# Substitutions in a minibinder against a Flavobacteriaceae STAS/SEC14 domain-containing protein

Target sequence: MKILKLPYGKIFILEENIAEVIIDEGVVMDATMIDHYHEVLKSNLKAPFSLLVNKKHSYSYDFYAQKNLATIGEIVSMAVVAYNQVASMTTEILDKLPRKSAWNLKIFSDREEALKWIVHEQNKNKVTKS

Starting binder: MSKKMMKKIFEALTEVFFSIQLSFQEIEQLLRTFLQNKDKVEKFWKKNGGKNLDELYKFLKSLQ

The two are predicted to dock like this:
Amino acid sequence: MKILKLPYGKIFILEENIAEVIIDEGVVMDATMIDHYHEVLKSNLKAPFSLLVNKKHSYSYDFYAQKNLATIGEIVSMAVVAYNQVASMTTEILDKLPRKSAWNLKIFSDREEALKWIVHEQNKNKVTKS
Amino acid sequence: MSKKMMKKIFEALTEVFFSIQLSFQEIEQLLRTFLQNKDKVEKFWKKNGGKNLDELYKFLKSLQ
């Protein structure tokens, strides 16, 4: 399993088209970090790919990062694992933020259920492509 | 507080947060305040008919 160590967290390549993302405690993601994060994903995953966003740590976003997070077309689904009510509710609010393209996002309290959903979403995209 | 009431108040808070363009940190702080003061917020919500969003925001700020 390939592990990418970044200044603000780690990315675990679970499959060619699935990555797990764990951002470090106390990080405030900004536009520069988001741009770098997107390039790392594109360089290390086969599009279309899915993300398991595992919120093990408390981190946040500046205003511009909120709008630009995960707006690249290569991302087909995101499963967010949230371990407390504030994390779940803030994720729901972020999901509702108007963006250029809507997220395909689902929130879980259990990592294994999140991963099962991602695999299902990846298979769904394969079947519906002509 | 019931799950239905929680959902109603959360949806109203989301609308307020977007209308005044709060940062992620501000939203998180207000959500923590809401969760720590659910009974007071529910009482305020019922008293005000659930449609005065500016007053809901001001009330939450006053609890911080």

All structures and changes in binding described here are computed predictions, not measurements.

## 1. Positions 25 and 31

Summary for Q to Y at position 25 and L to F at position 31, both in binder helix 2: a predicted setback. Binder Q25 hydrogen-bonds to target S60, which Y25 only grazes. F31 keeps the leucine's contacts with target M89, T90 and I93 and adds V86, but binder F10 and F18 lose target I93. The missing hydrogen bond or crowding by the larger ring could be responsible. The starting design remains the template.

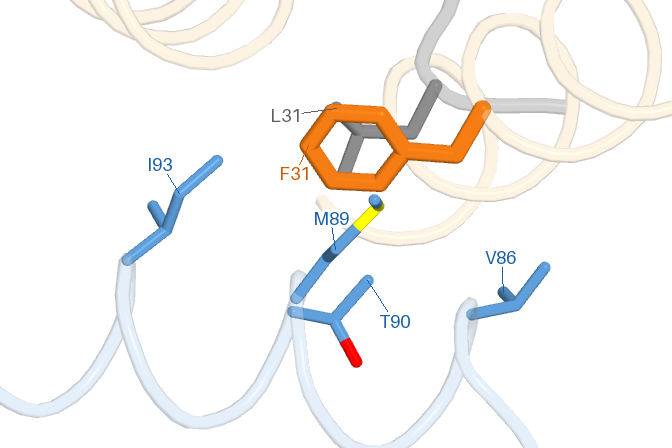
L to F at position 31, with the old side chain gray, the new one orange, and target V86, M89, T90 and I93 blue. These views use one predicted model apiece and draw its polar contacts as dashes; some don't hold up in repeat predictions, and the text doesn't count them.

## 2. Positions 10 and 31

F to D at position 10 and L to D at position 31 on the binder: predicted binding sharply down against the template. F10 in helix 1 covers target M89, E92 and I93, and L31 meets the same patch from helix 2. The mutant has no reliable bound structure and is dropped. Burying short, charged side chains against this largely nonpolar surface is probably too costly.

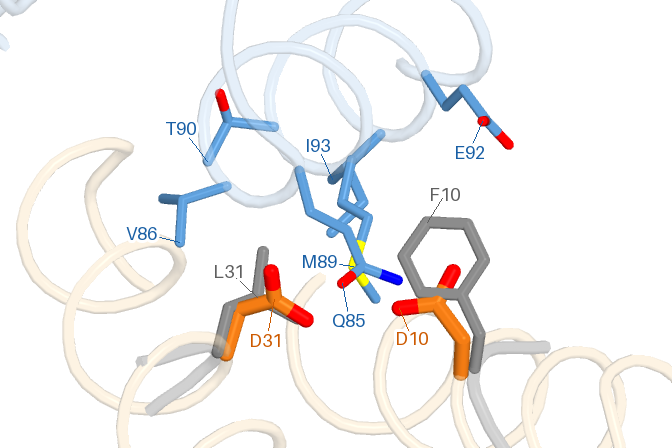
F to D at position 10 and L to D at position 31, overlaid on the template's pose near target M89, T90, E92 and I93.

## 3. Positions 14 and 27

With T to A at position 14 and I to L at position 27, the binder is predicted to outperform the template. In helix 1, A14 touches target I93 as threonine does, but without a polar hydroxyl. In helix 2, L27 keeps target I93 and also reaches T90. A smaller residue and a differently branched one may fit this surface more snugly, though their effects cannot be separated. This mutant becomes the template.

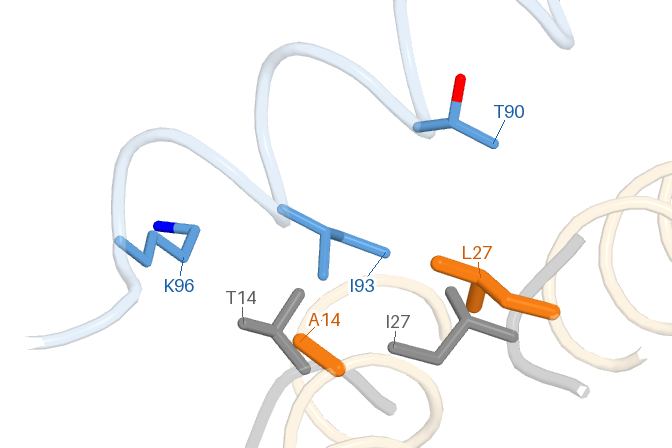
T to A at position 14 and I to L at position 27, with target T90, I93 and K96.

## 4. Positions 11 and 28

For the mutant with E to D at position 11 and E to Q at position 28, the modelled interface binds better. Binder E11 in helix 1 has no stable partner, while D11 just reaches the oppositely charged target K96. In helix 2, Q28 stays against target V86 and adds a hydrogen bond to the Y59 backbone, plausibly because its amide can donate one where glutamate cannot. Binder F34 slips off target M89, but both substitutions carry forward.

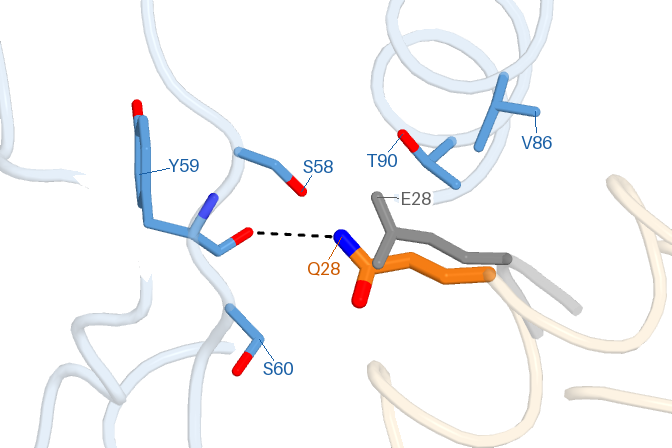
E to Q at position 28, with target Y59, S60 and V86.

## 5. Positions 17 and 23

As long as F to L at position 17 and S to L at position 23 are both included, the binder is expected to fall far short of the template. F17 in helix 1 rests on target I93, and loop residue S23 skims target F63 and Q66. The mutant cannot be placed with confidence, so no new contacts explain the drop. Losing the ring at 17 is one possible cause. Neither substitution is kept.

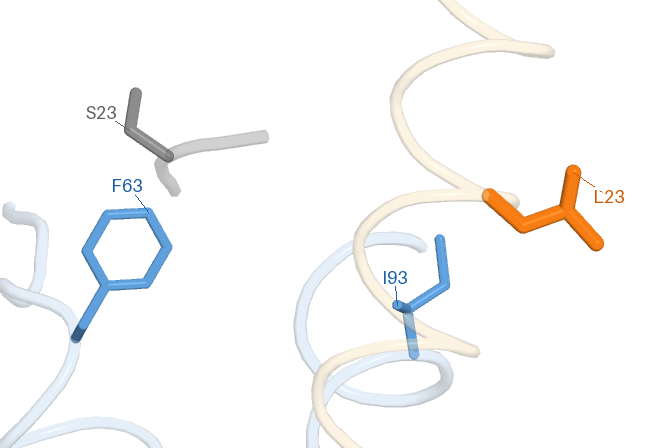
S to L at position 23, overlaid on the template's pose with target F63 and I93.

## 6. Positions 10 and 14

Summary for F to L at position 10 and A to V at position 14, both in helix 1: a large predicted setback. L10 holds on to target M89 but gives up E92 and I93. V14 still meets target I93, while binder F18 loses it. Leucine seems too small to span the patch, and the branched valine may disturb its neighbours. The template stands.

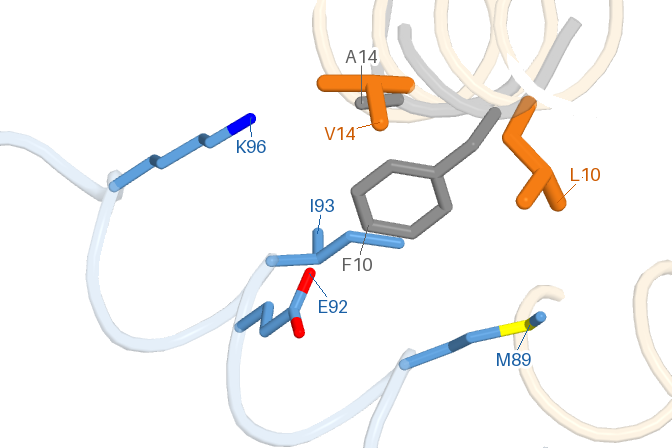
F to L at position 10 and A to V at position 14, with target M89, E92 and I93.

## 7. Positions 10 and 24

F to L at position 10 and F to I at position 24 on the binder: computed binding down against the template. L10 again reaches only target M89. Early in helix 2, F24 lies against target S60, Y61, T90 and L94, whereas I24 trades S60 and T90 for Q66. Nearby binder residues gain contacts, including backbone hydrogen bonds involving target Q66 and S60, but these apparently cannot make up for the missing rings. The mutant is set aside.

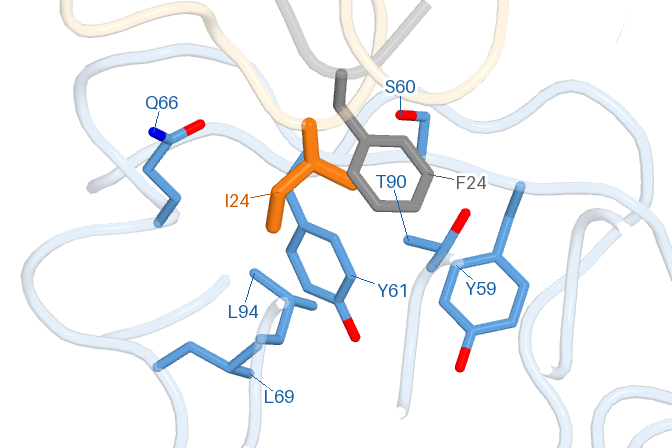
F to I at position 24, with target S60, Y61, Q66, T90 and L94.

## 8. Positions 6 and 20

With M to F at position 6 and I to L at position 20, both in helix 1, the binder outperforms the template in the prediction. M6 only brushes target M89, whereas F6 settles against it, and binder F34 regains its own contact there. Neither residue at 20 engages the target steadily. A ring at 6 may suit the flexible methionine, although an indirect effect from L20 is also possible. Both join the template.

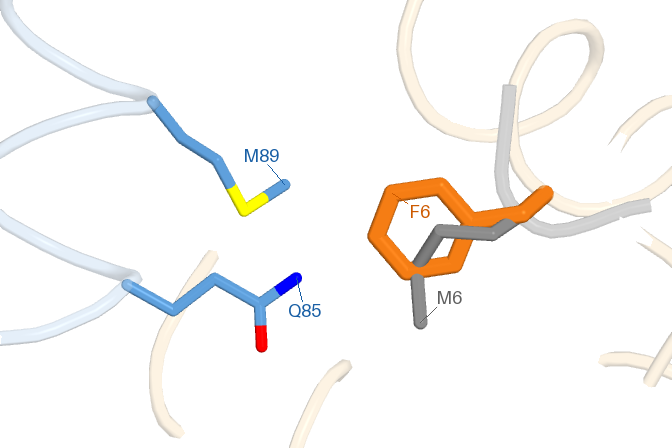
M to F at position 6, with target Q85 and M89.

## 9. Positions 6 and 22

For the mutant with F to H at position 6 and L to I at position 22, predicted binding is about the same. H6 makes only glancing contact with target Q85 and M89, and loop residue I22 loses the leucine's faint touch on target F63. Close packing by phenylalanine at 6 therefore looks dispensable, at least with another ring in its place. The template is unchanged.

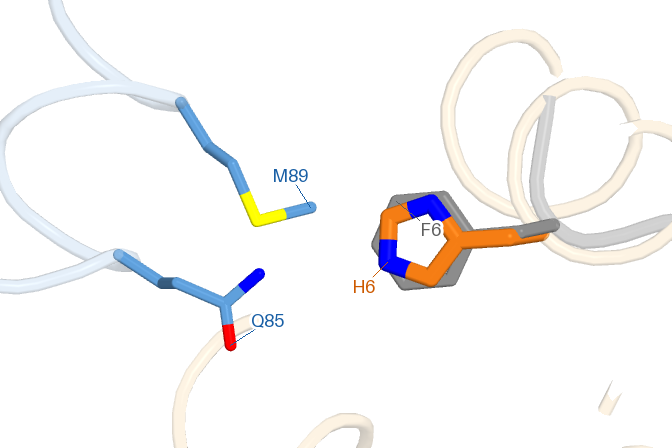
F to H at position 6, with target Q85 and M89.

## 10. Positions 24 and 28

As long as it carries F to E at position 24 and Q to Y at position 28, the binder is predicted to underperform the template. E24 hydrogen-bonds to the backbone of target Y61 instead of packing against that residue, and brings a charge near T90 and L94. Y28 retains target V86 but loses the bond to Y59. The new hydrogen bond may not repay the cost of stripping water from a carboxylate. Both substitutions are discarded.

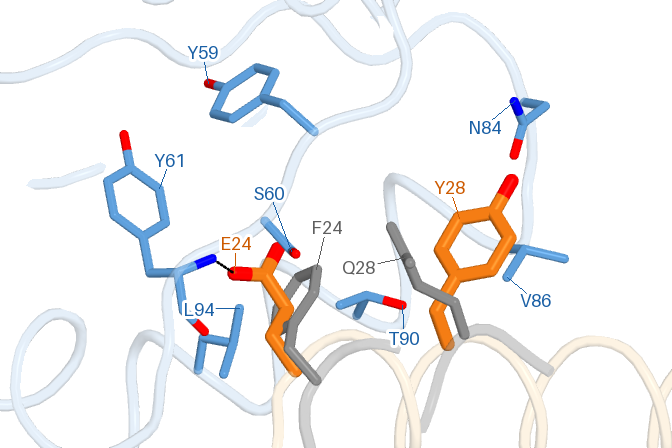
F to E at position 24 and Q to Y at position 28, with target Y59, Y61, V86, T90 and L94.

## 11. Positions 10 and 17

Summary for F to W at position 10 and F to L at position 17: a severe predicted setback. Both template phenylalanines contact target I93 from helix 1, and no trustworthy complex emerges without them. Tryptophan may be too bulky, but L17 also appears in mutant 5, which fares similarly, so W10 cannot be singled out. The template stays.

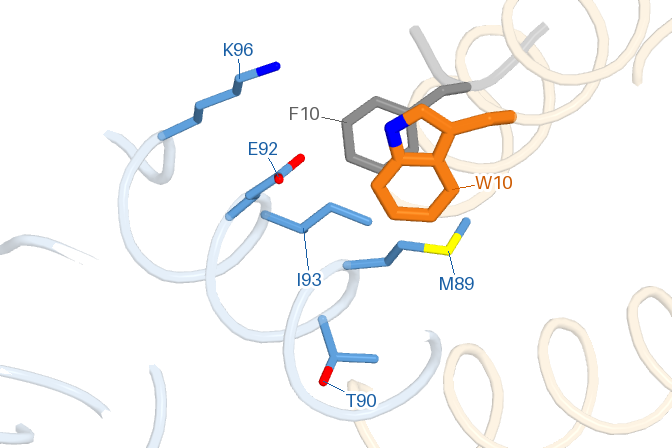
F to W at position 10, overlaid on the template's pose near target M89, E92 and I93.

## 12. Positions 18 and 24

F to M at position 18 and F to W at position 24 on the binder: predicted binding flat against the template. In helix 1, M18 keeps target L97 but loses I93 and K96. W24 preserves the phenylalanine's contacts and adds target Q66. Elsewhere, binder Q28 loses its bond to target Y59, and binder K7 nears the like-charged target K96. The site at 24 seems to accept a larger aromatic, though gains and losses may be cancelling. The template is retained.

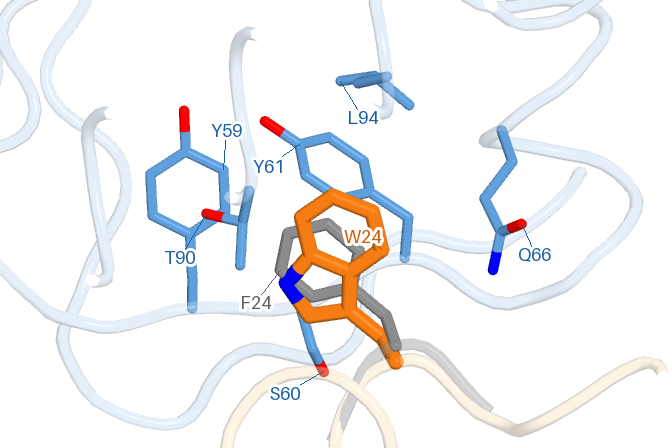
F to W at position 24, with target S60, Y61, Q66, T90 and L94.

## 13. Positions 32 and 34

With R to I at position 32 and F to I at position 34, both in helix 2, the binder is predicted to underperform the template by a wide margin. I32 sits more firmly on target V86 than arginine does, but binder Q28 loses that contact. I34 lacks the phenylalanine's hold on target M89, and binder L35 loses it too. Uncovering M89 may outweigh the new hydrogen bonds to target S60 and Q66. The mutant is dropped.

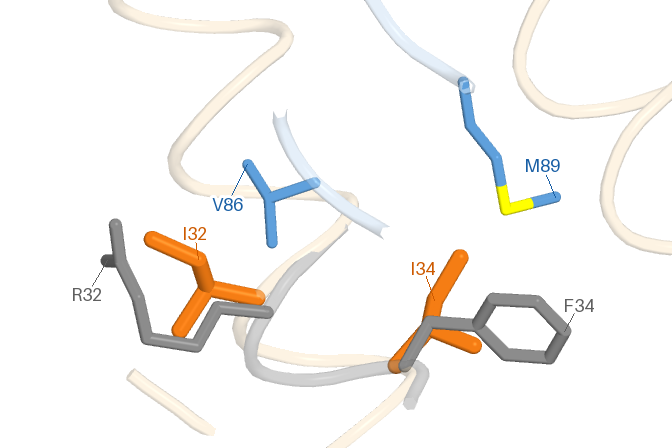
R to I at position 32 and F to I at position 34, with target V86 and M89.

## 14. Positions 10 and 31

For the mutant with F to A at position 10 and L to E at position 31, the modelled interface binds far worse. A10 hardly reaches target M89 and I93. E31 keeps the leucine's contacts with target M89 and T90 and hydrogen-bonds to T90, yet binder F6, L27 and Q28 each lose an interaction. Polar bonds again seem a poor exchange for nonpolar coverage, and the template holds.

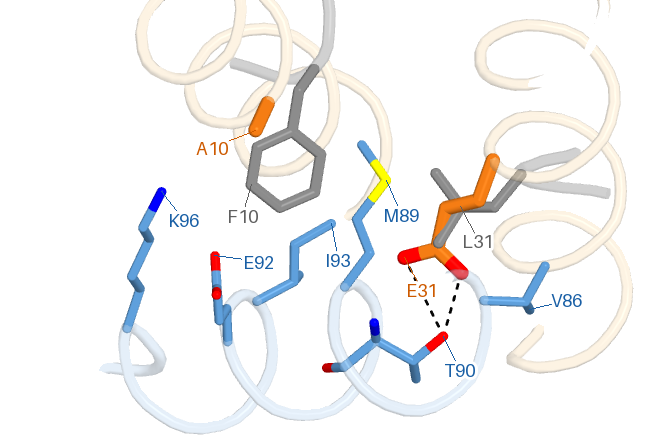
F to A at position 10 and L to E at position 31, with target M89, T90, E92 and I93.

## 15. Positions 10 and 21

As long as F to L at position 10 and Q to L at position 21 are included, the binder is expected to underperform the template. Loop residue L21 rests on target F63, which glutamine only grazes. However, L10 once more loses target E92 and I93, and binder F34 leaves target M89. The recurring loss points to position 10, although it is never changed alone. Neither substitution carries forward.

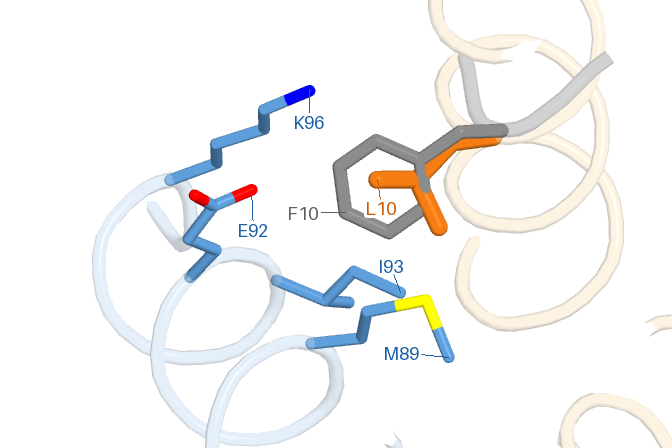
F to L at position 10, with target M89, E92 and I93.

## 16. Positions 21 and 23

Summary for Q to G at position 21 and S to P at position 23, both in the binder's loop: a neutral change in predicted binding. Residue 21 skims target F63 before and after, and residue 23 has no lasting contact in either form. These positions probably contribute little to the interface, and the template is kept.

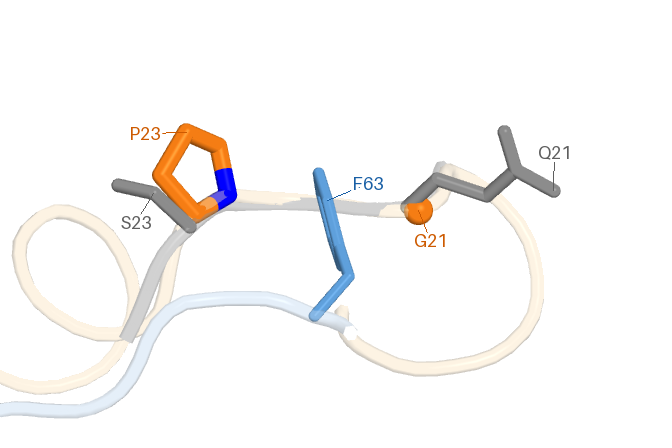
Q to G at position 21 and S to P at position 23, with target F63.

## What the predictions favor

The best design overall is mutant 8: MSKKMFKKIFDALAEVFFSLQLSFQELQQLLRTFLQNKDKVEKFWKKNGGKNLDELYKFLKSLQ

It differs from the start by F6, D11, A14, L20, L27 and Q28, and is predicted to bind far better, with a confidently modelled interface.

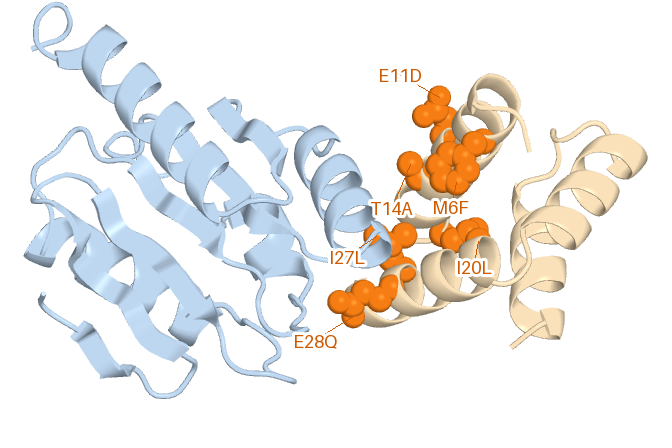
The final complex, with the target pale blue, the binder pale orange and the side chains that differ from the start as orange spheres.

The predictions favor nonpolar coverage of the target helix bearing M89, T90 and I93. Binder helix 1 supplies it with phenylalanines at 10, 17 and 18, a small alanine at 14, and a ring at the more tolerant position 6. Helix 2 adds leucines at 27, 31 and 35 and phenylalanine at 34. Position 24 does best with an aromatic, F or W, between target Y61 and L94.

Polar residues fit at the edges, where binder Q28 bonds to the target Y59 backbone and binder D11 forms a salt bridge with target K96 in the final model.

Because the substitutions come in pairs, these preferences are inferences. With that caution, the predictions argue against acidic residues at 10, 24 or 31, extra bulk at 31, and aliphatic replacements for the rings at 10, 17, 24 or 34, even when new hydrogen bonds appear in return.